The target is a Ras-associating domain-containing protein from the fungal family Psathyrellaceae, and the binder is a nanobody.

Target sequence: MPSASHNPLPLVRIVATWNGEEYAIVDLTGTCAGSKIRDQILYKLQVPLESRADYFIYLSEIGSLAIGTPLNDEQLYYVCAERGDPSGSLKFFVSKSAYM

Starting nanobody: QVQLQESGGGLVQAGGSLRLSCTYSGQTSNIFMMGWFRQAPGKERETVATIIWESGSAQYADAVKGRFTISRDNAKDTVYLEMNSLKPEDTAVYYCASLVERDGIIKFENWGQGTQVTVSS

Here is the predicted structure of the unmutated complex.
Amino acid sequence: MPSASHNPLPLVRIVATWNGEEYAIVDLTGTCAGSKIRDQILYKLQVPLESRADYFIYLSEIGSLAIGTPLNDEQLYYVCAERGDPSGSLKFFVSKSAYM
Amino acid sequence: QVQLQESGGGLVQAGGSLRLSCTYSGQTSNIFMMGWFRQAPGKERETVATIIWESGSAQYADAVKGRFTISRDNAKDTVYLEMNSLKPEDTAVYYCASLVERDGIIKFENWGQGTQVTVSS
Repeated sequence: MPSASHNPLPLVRIVATWNGEEYAIVDLTGTCAGSKIRDQILYKLQVPLESRADYFIYLSEIGSLAIGTPLNDEQLYYVCAERGDPSGSLKFFVSKSAYM
Repeated sequence: QVQLQESGGGLVQAGGSLRLSCTYSGQTSNIFMMGWFRQAPGKERETVATIIWESGSAQYADAVKGRFTISRDNAKDTVYLEMNSLKPEDTAVYYCASLVERDGIIKFENWGQGTQVTVSS
């Protein structure tokens, strides 16, 4: 099922980590769907295409790994649109295991 | 490579203030961010505050928001942590660290040796 297409993101860079120690910078400028955002994050973290459905993406901040529940594609798009910036301030945590 | 040295730690009563300094030298061109981290006895090291090098944008751990301020003074080659309204729970060794970017990946590069902050009740 295709994800909804939205306005392309403006100049947005995020950082993503699976361990809180190394962060991949992901340029999301021009991306128009949460499914594409998810694909770009997982690609940058070197997750094989066939495994991507097994991974969860969470918001993250200083002092935390996962915050809240996993983001679905719509939530992922809107958080990037609302809170994304060119400086990489918006952070995501990625895990194969569901966090509670 | 950048070299880091912390100073400004000490003993202070609860409610008091301290300013920590992290003096940096050497190559700074690949720094993505610098930050303050702390470790109390028996606990894991935790992030306190970070500053993105290019933009100056700061982020803080929830436990210190509103009380601590990270800033950078390029003229003095120093990153500061202003700590106000200190609590006994803030007692820890405080470290400054640099994170560098290479090929789209950000990693810790260098750590200072740490400065002790002790907050008495």

Residues are numbered sequentially along each chain, not by an antibody scheme. All structures and outcomes here are computed, and none has been tested by experiment.

The site includes the target's strand residues V15, A24, I25 and K91, the loop from G20 to Y23, and the loop from S87 to S89. At the start, the binder's CDR3 runs along E22 to I25, making backbone hydrogen bonds, while its CDR2 meets S87, S89 and K91. Each design mutates the parent, meaning the best design so far, and is compared with it.

## Design 1: F32E

F32E, in CDR1, scores far below the parent. The binder's F32 only grazes the target's V15, I25 and S87, yet with glutamate there the complex has no reliable pose. A charge is probably unwelcome beside valine and isoleucine, where an aromatic ring can help exclude water.

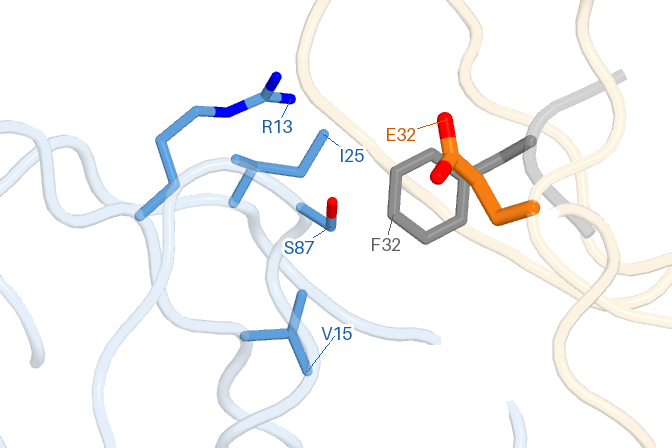
F32E near the target's R13, V15, I25 and S87, with the old side chain gray, the new one orange and target residues blue. Throughout, dashed lines are the polar contacts of just the one model drawn; the discussion ignores those that don't recur across predictions.

## Design 2: F108Y

The CDR3 mutation F108Y gives a poorer predicted binder. The parent's F108 lightly brushes the target's G20 and E21, and the mutant cannot be placed with confidence. Tyrosine adds only a hydroxyl, which may lack room or a partner, but such light contacts do not settle the cause.

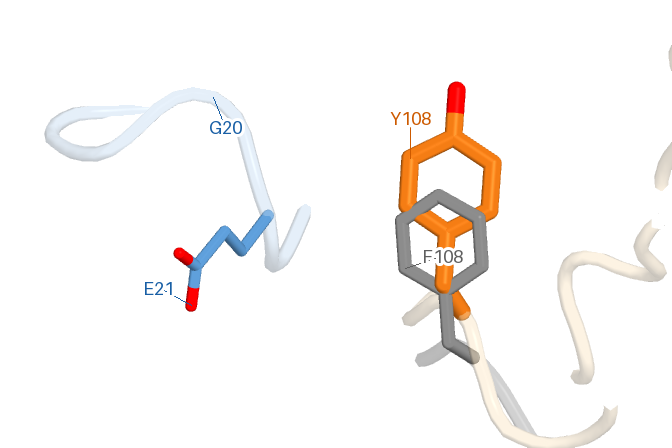
F108Y beside the target's G20 and E21.

## Design 3: L99E

L99E, also in CDR3, is predicted to impair binding severely. The binder's L99 has no consistent contact with the target, so no lost contact accounts for the uncertain pose that follows. The leucine may support the loop's shape, or a charge may be costly this near the interface.

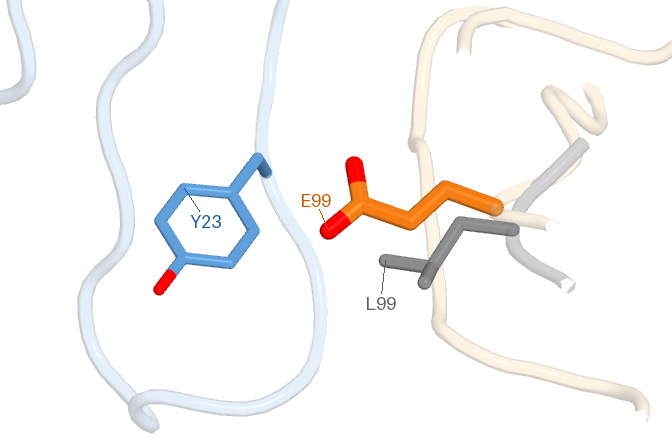
L99E with the target's Y23.

## Design 4: I106L

With I106L, the design scores far below the parent. The binder's I106 rests against the target's V15, Y23 and I25, and its backbone hydrogen bonds to that of Y23. Leucine yields no dependable pose. It is just as hydrophobic but branches farther from the backbone, so shape is the likely problem.

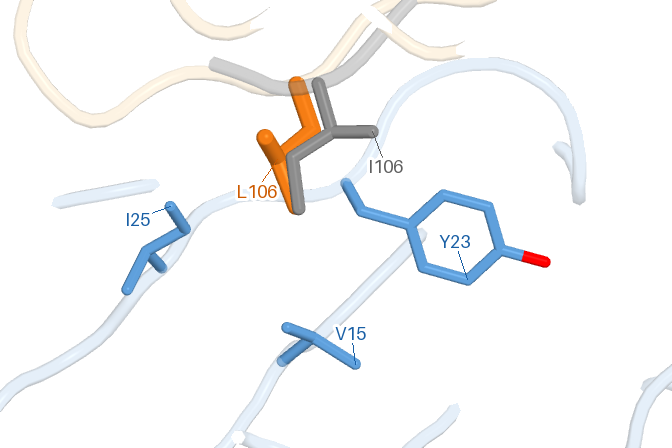
I106L among the target's V15, Y23 and I25.

## Design 5: S55T

S55T, in CDR2, is a poorer predicted binder. The binder's S55 hydrogen bonds to the target's S87, whereas the threonine version finds no convincing placement. Threonine keeps the hydroxyl, but its extra methyl may crowd the contact or turn the hydroxyl away.

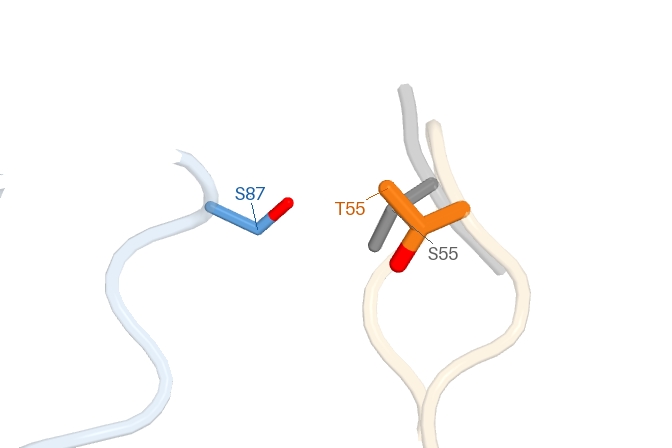
S55T next to the target's S87.

## Design 6: I105L

I105L is predicted to impair binding. In the parent, I105 of CDR3 lies against the target's A24; with leucine, the pose becomes uncertain. Isoleucine branches at the beta carbon, which favors an extended backbone and may suit a segment running alongside the target's chain.

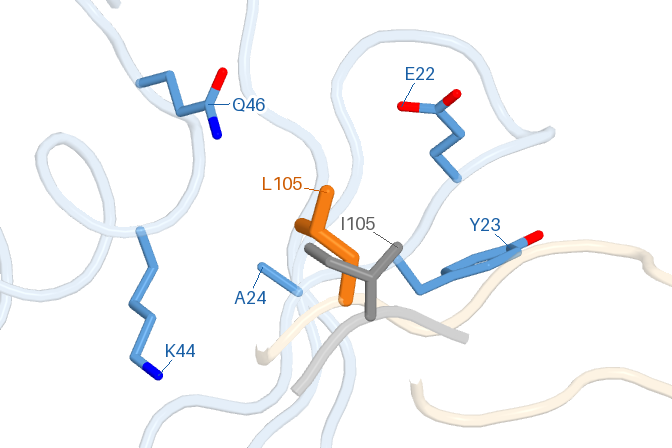
I105L with the target's E22, Y23, A24, K44 and Q46.

## Design 7: I106S

I106S scores far above the parent and is carried forward as the new parent. Serine gives up isoleucine's packing against the target's V15, Y23 and I25 but keeps the backbone hydrogen bond to Y23. Elsewhere, the binder's F32 now presses against S87 and G88, and its M33 against Y23. The backbone bond from the binder's G104 to I25 disappears, as does the contact of its I105 with A24.

The smaller side chain apparently lets the nanobody settle differently, bringing CDR1 closer. That would also fit the result with bulky leucine: a residue can make many contacts and still stand in the way of a better arrangement.

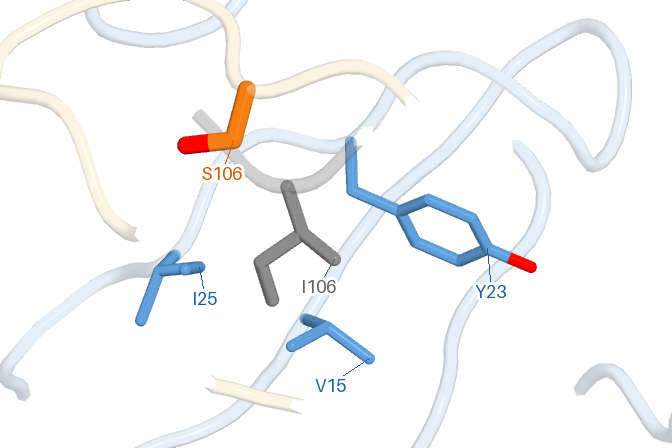
I106S among the target's V15, Y23 and I25.

## Design 8: S106A

S106A scores below its new parent. Alanine retains the backbone bond to the target's Y23, but the binder loses the salt bridge from its R45 to E21, the backbone bond from its F108 to E21, and the packing of its Q59 on I62. Small size is therefore not the whole story. The serine hydroxyl may help hold the loop in position, although no direct target contact shows this.

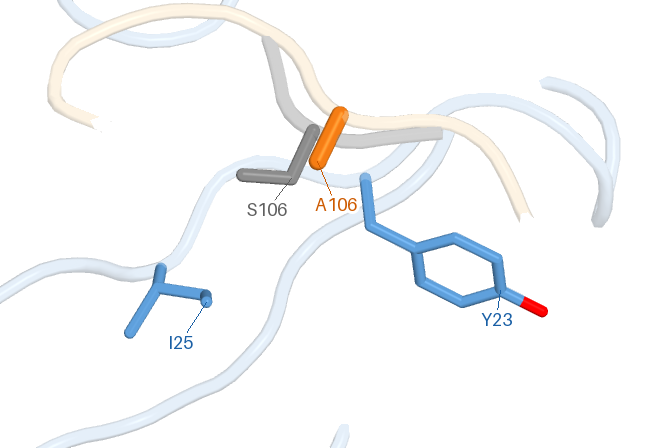
S106A beside the target's Y23 and I25.

## Design 9: S57Y

S57Y, in CDR2, leaves predicted binding about the same and is not kept. Serine hardly reaches the target's S89, while tyrosine lies against it. The binder's K107 also gains a salt bridge with E22, but its Q59 loses a hydrogen bond to the S89 backbone. Gains and losses seem to cancel.

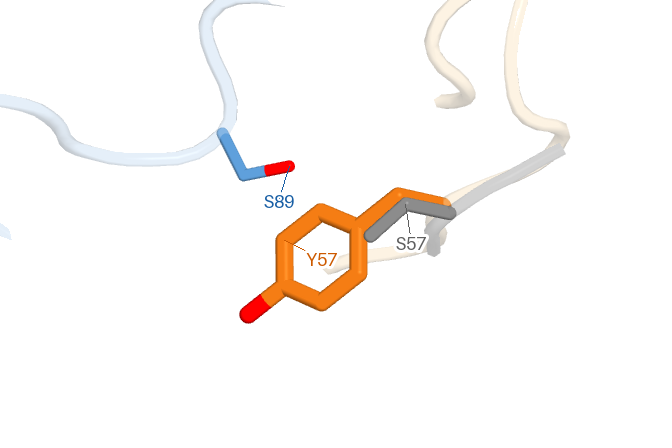
S57Y next to the target's S89.

## Design 10: F108G

F108G is a much poorer predicted binder. In the current parent, F108 packs against the target's E21 and Y23 and pairs its backbone with that of E21. With glycine, no reliable pose emerges. Removing the ring probably leaves a gap and loosens the backbone. Since tyrosine also fell short in the earlier parent, the position seems to prefer a large, fully nonpolar ring.

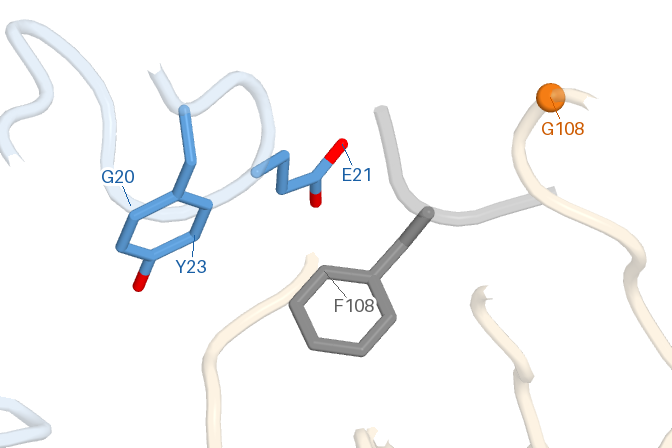
F108G, with the variant laid onto the parent's pose, beside the target's G20, E21 and Y23.

## Design 11: I105Y

I105Y scores below the parent. The binder's I105 now sits against the target's E22 and L45. Tyrosine keeps the L45 contact, trades E22 for W18 and adds a hydrogen bond to the L45 backbone. However, hydrogen bonds from the backbone of the binder's D103 to K44, and of its F108 to E21, are lost. The ring may pull CDR3 out of alignment, and like leucine it lacks beta branching.

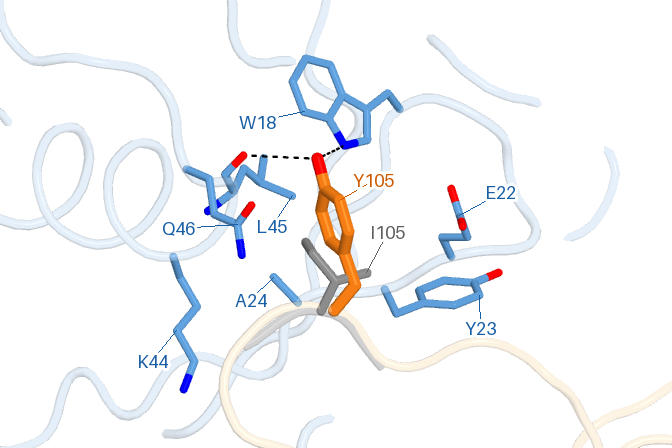
I105Y with the target's W18, E22, Y23, A24, K44, L45 and Q46.

## Design 12: T50L

T50L, in CDR2, scores level with the parent, which stays in place. Threonine and leucine both pack against the target's I62. A larger hydrophobic side chain looks like a natural partner for isoleucine, but it reaches no new residue.

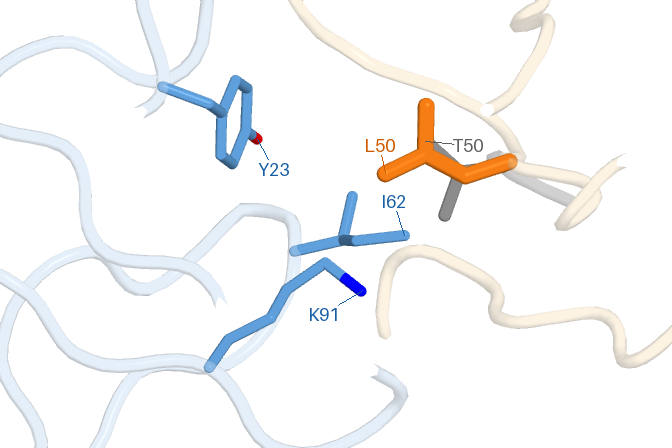
T50L near the target's Y23, I62 and K91.

## Design 13: Q59I

The CDR2 mutation Q59I is predicted to impair binding. Glutamine lies against the target's I62 while hydrogen bonding to K91 and the S89 backbone. Isoleucine preserves only the packing, and the binder's F32 also loses touch with G88. The amide seems to matter, since a hydrocarbon side chain offers these polar groups no partner.

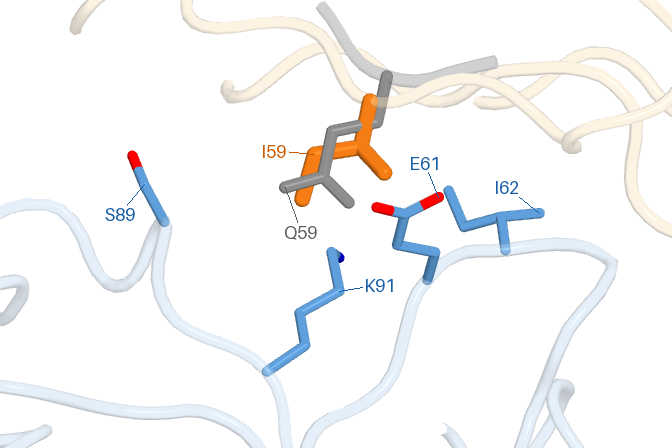
Q59I among the target's E61, I62, S89 and K91.

## Design 14: T50A

T50A makes little difference to predicted binding and is set aside. Even alanine maintains contact with the target's I62. Together with the leucine result, this suggests that the binder's position 50 tolerates a range of sizes and does not need its hydroxyl.

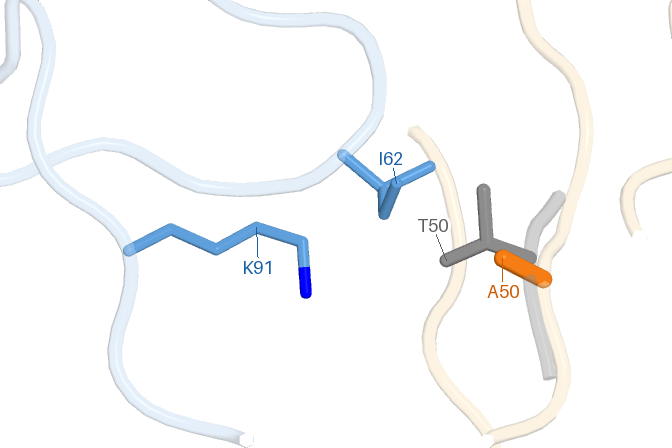
T50A near the target's I62 and K91.

## Design 15: D103Q

D103Q, in CDR3, scores about the same as the parent and is not adopted. Either residue hydrogen bonds to the target's K44 through its own backbone, which probably explains why the negative charge is dispensable despite the nearby lysine. The binder's F32 loses its G88 contact at no evident cost.

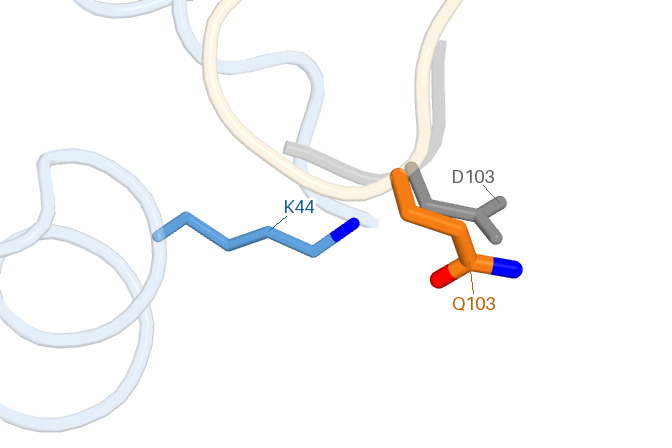
D103Q next to the target's K44.

## Design 16: G104S

G104S is a better predicted binder and is kept. The binder's G104 only skims the target's Y23, A24 and K44, whereas serine hydrogen bonds to Q46 and the K44 backbone. In the binder's framework, T47 gains a hydrogen bond to the G20 backbone and W111 comes to rest against E21, while in CDR1, F32 leaves G88. Serine plausibly helps both by supplying a polar partner and by restraining a flexible part of CDR3.

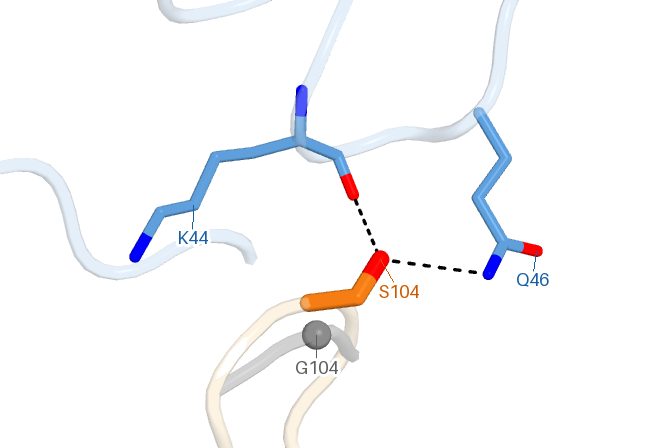
G104S beside the target's K44 and Q46.

## The final design

The best design overall carries G104S/I106S. It scores far above the starting nanobody, and its interface is predicted with moderate confidence.

Final sequence: QVQLQESGGGLVQAGGSLRLSCTYSGQTSNIFMMGWFRQAPGKERETVATIIWESGSAQYADAVKGRFTISRDNAKDTVYLEMNSLKPEDTAVYYCASLVERDSISKFENWGQGTQVTVSS

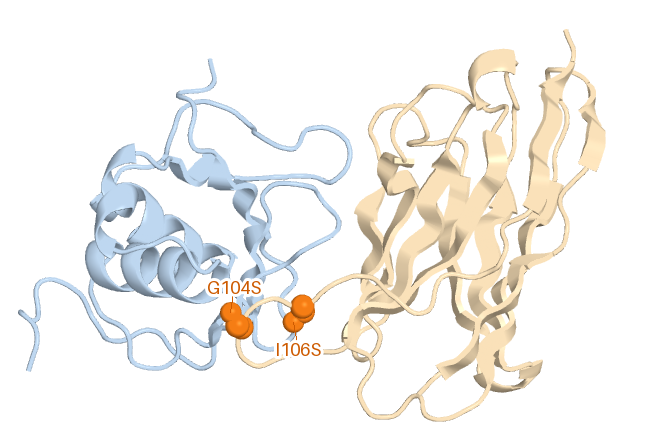
The whole final complex, with the target pale blue, the binder pale orange and the side chains that differ from the start shown as orange spheres.

## What this target wants

The predictions favor a CDR3 whose backbone pairs with the target's E21 and Y23. Among the residues tried, that segment does best with serine at 106, phenylalanine at 108 and isoleucine at 105. Serine at 104 adds hydrogen bonds to the target's K44 and Q46.

Around this core, the predictions favor nonpolar side chains at the binder's positions 32 and 99: in the final model, F32 covers the target's V15 and I25, and L99 meets Y23. Glutamine at 59 suits the target's S89 and K91. Salt bridges join the binder's R45, K65 and E101 to the target's E21, E61 and R13, respectively, though none of these binder positions is mutated here. Positions 50, 57 and 103 accept the substitutions tried, without benefit.

The predictions argue against glutamate at 32 or 99, bulk or a bare methyl at 106, leucine or tyrosine at 105, tyrosine or glycine at 108, and loss of the amide at 59. Threonine at 55 is also disfavored in the starting nanobody. Above all, they favor side chains that preserve CDR3's backbone pairing with E21 and Y23 over ones that merely add local contacts.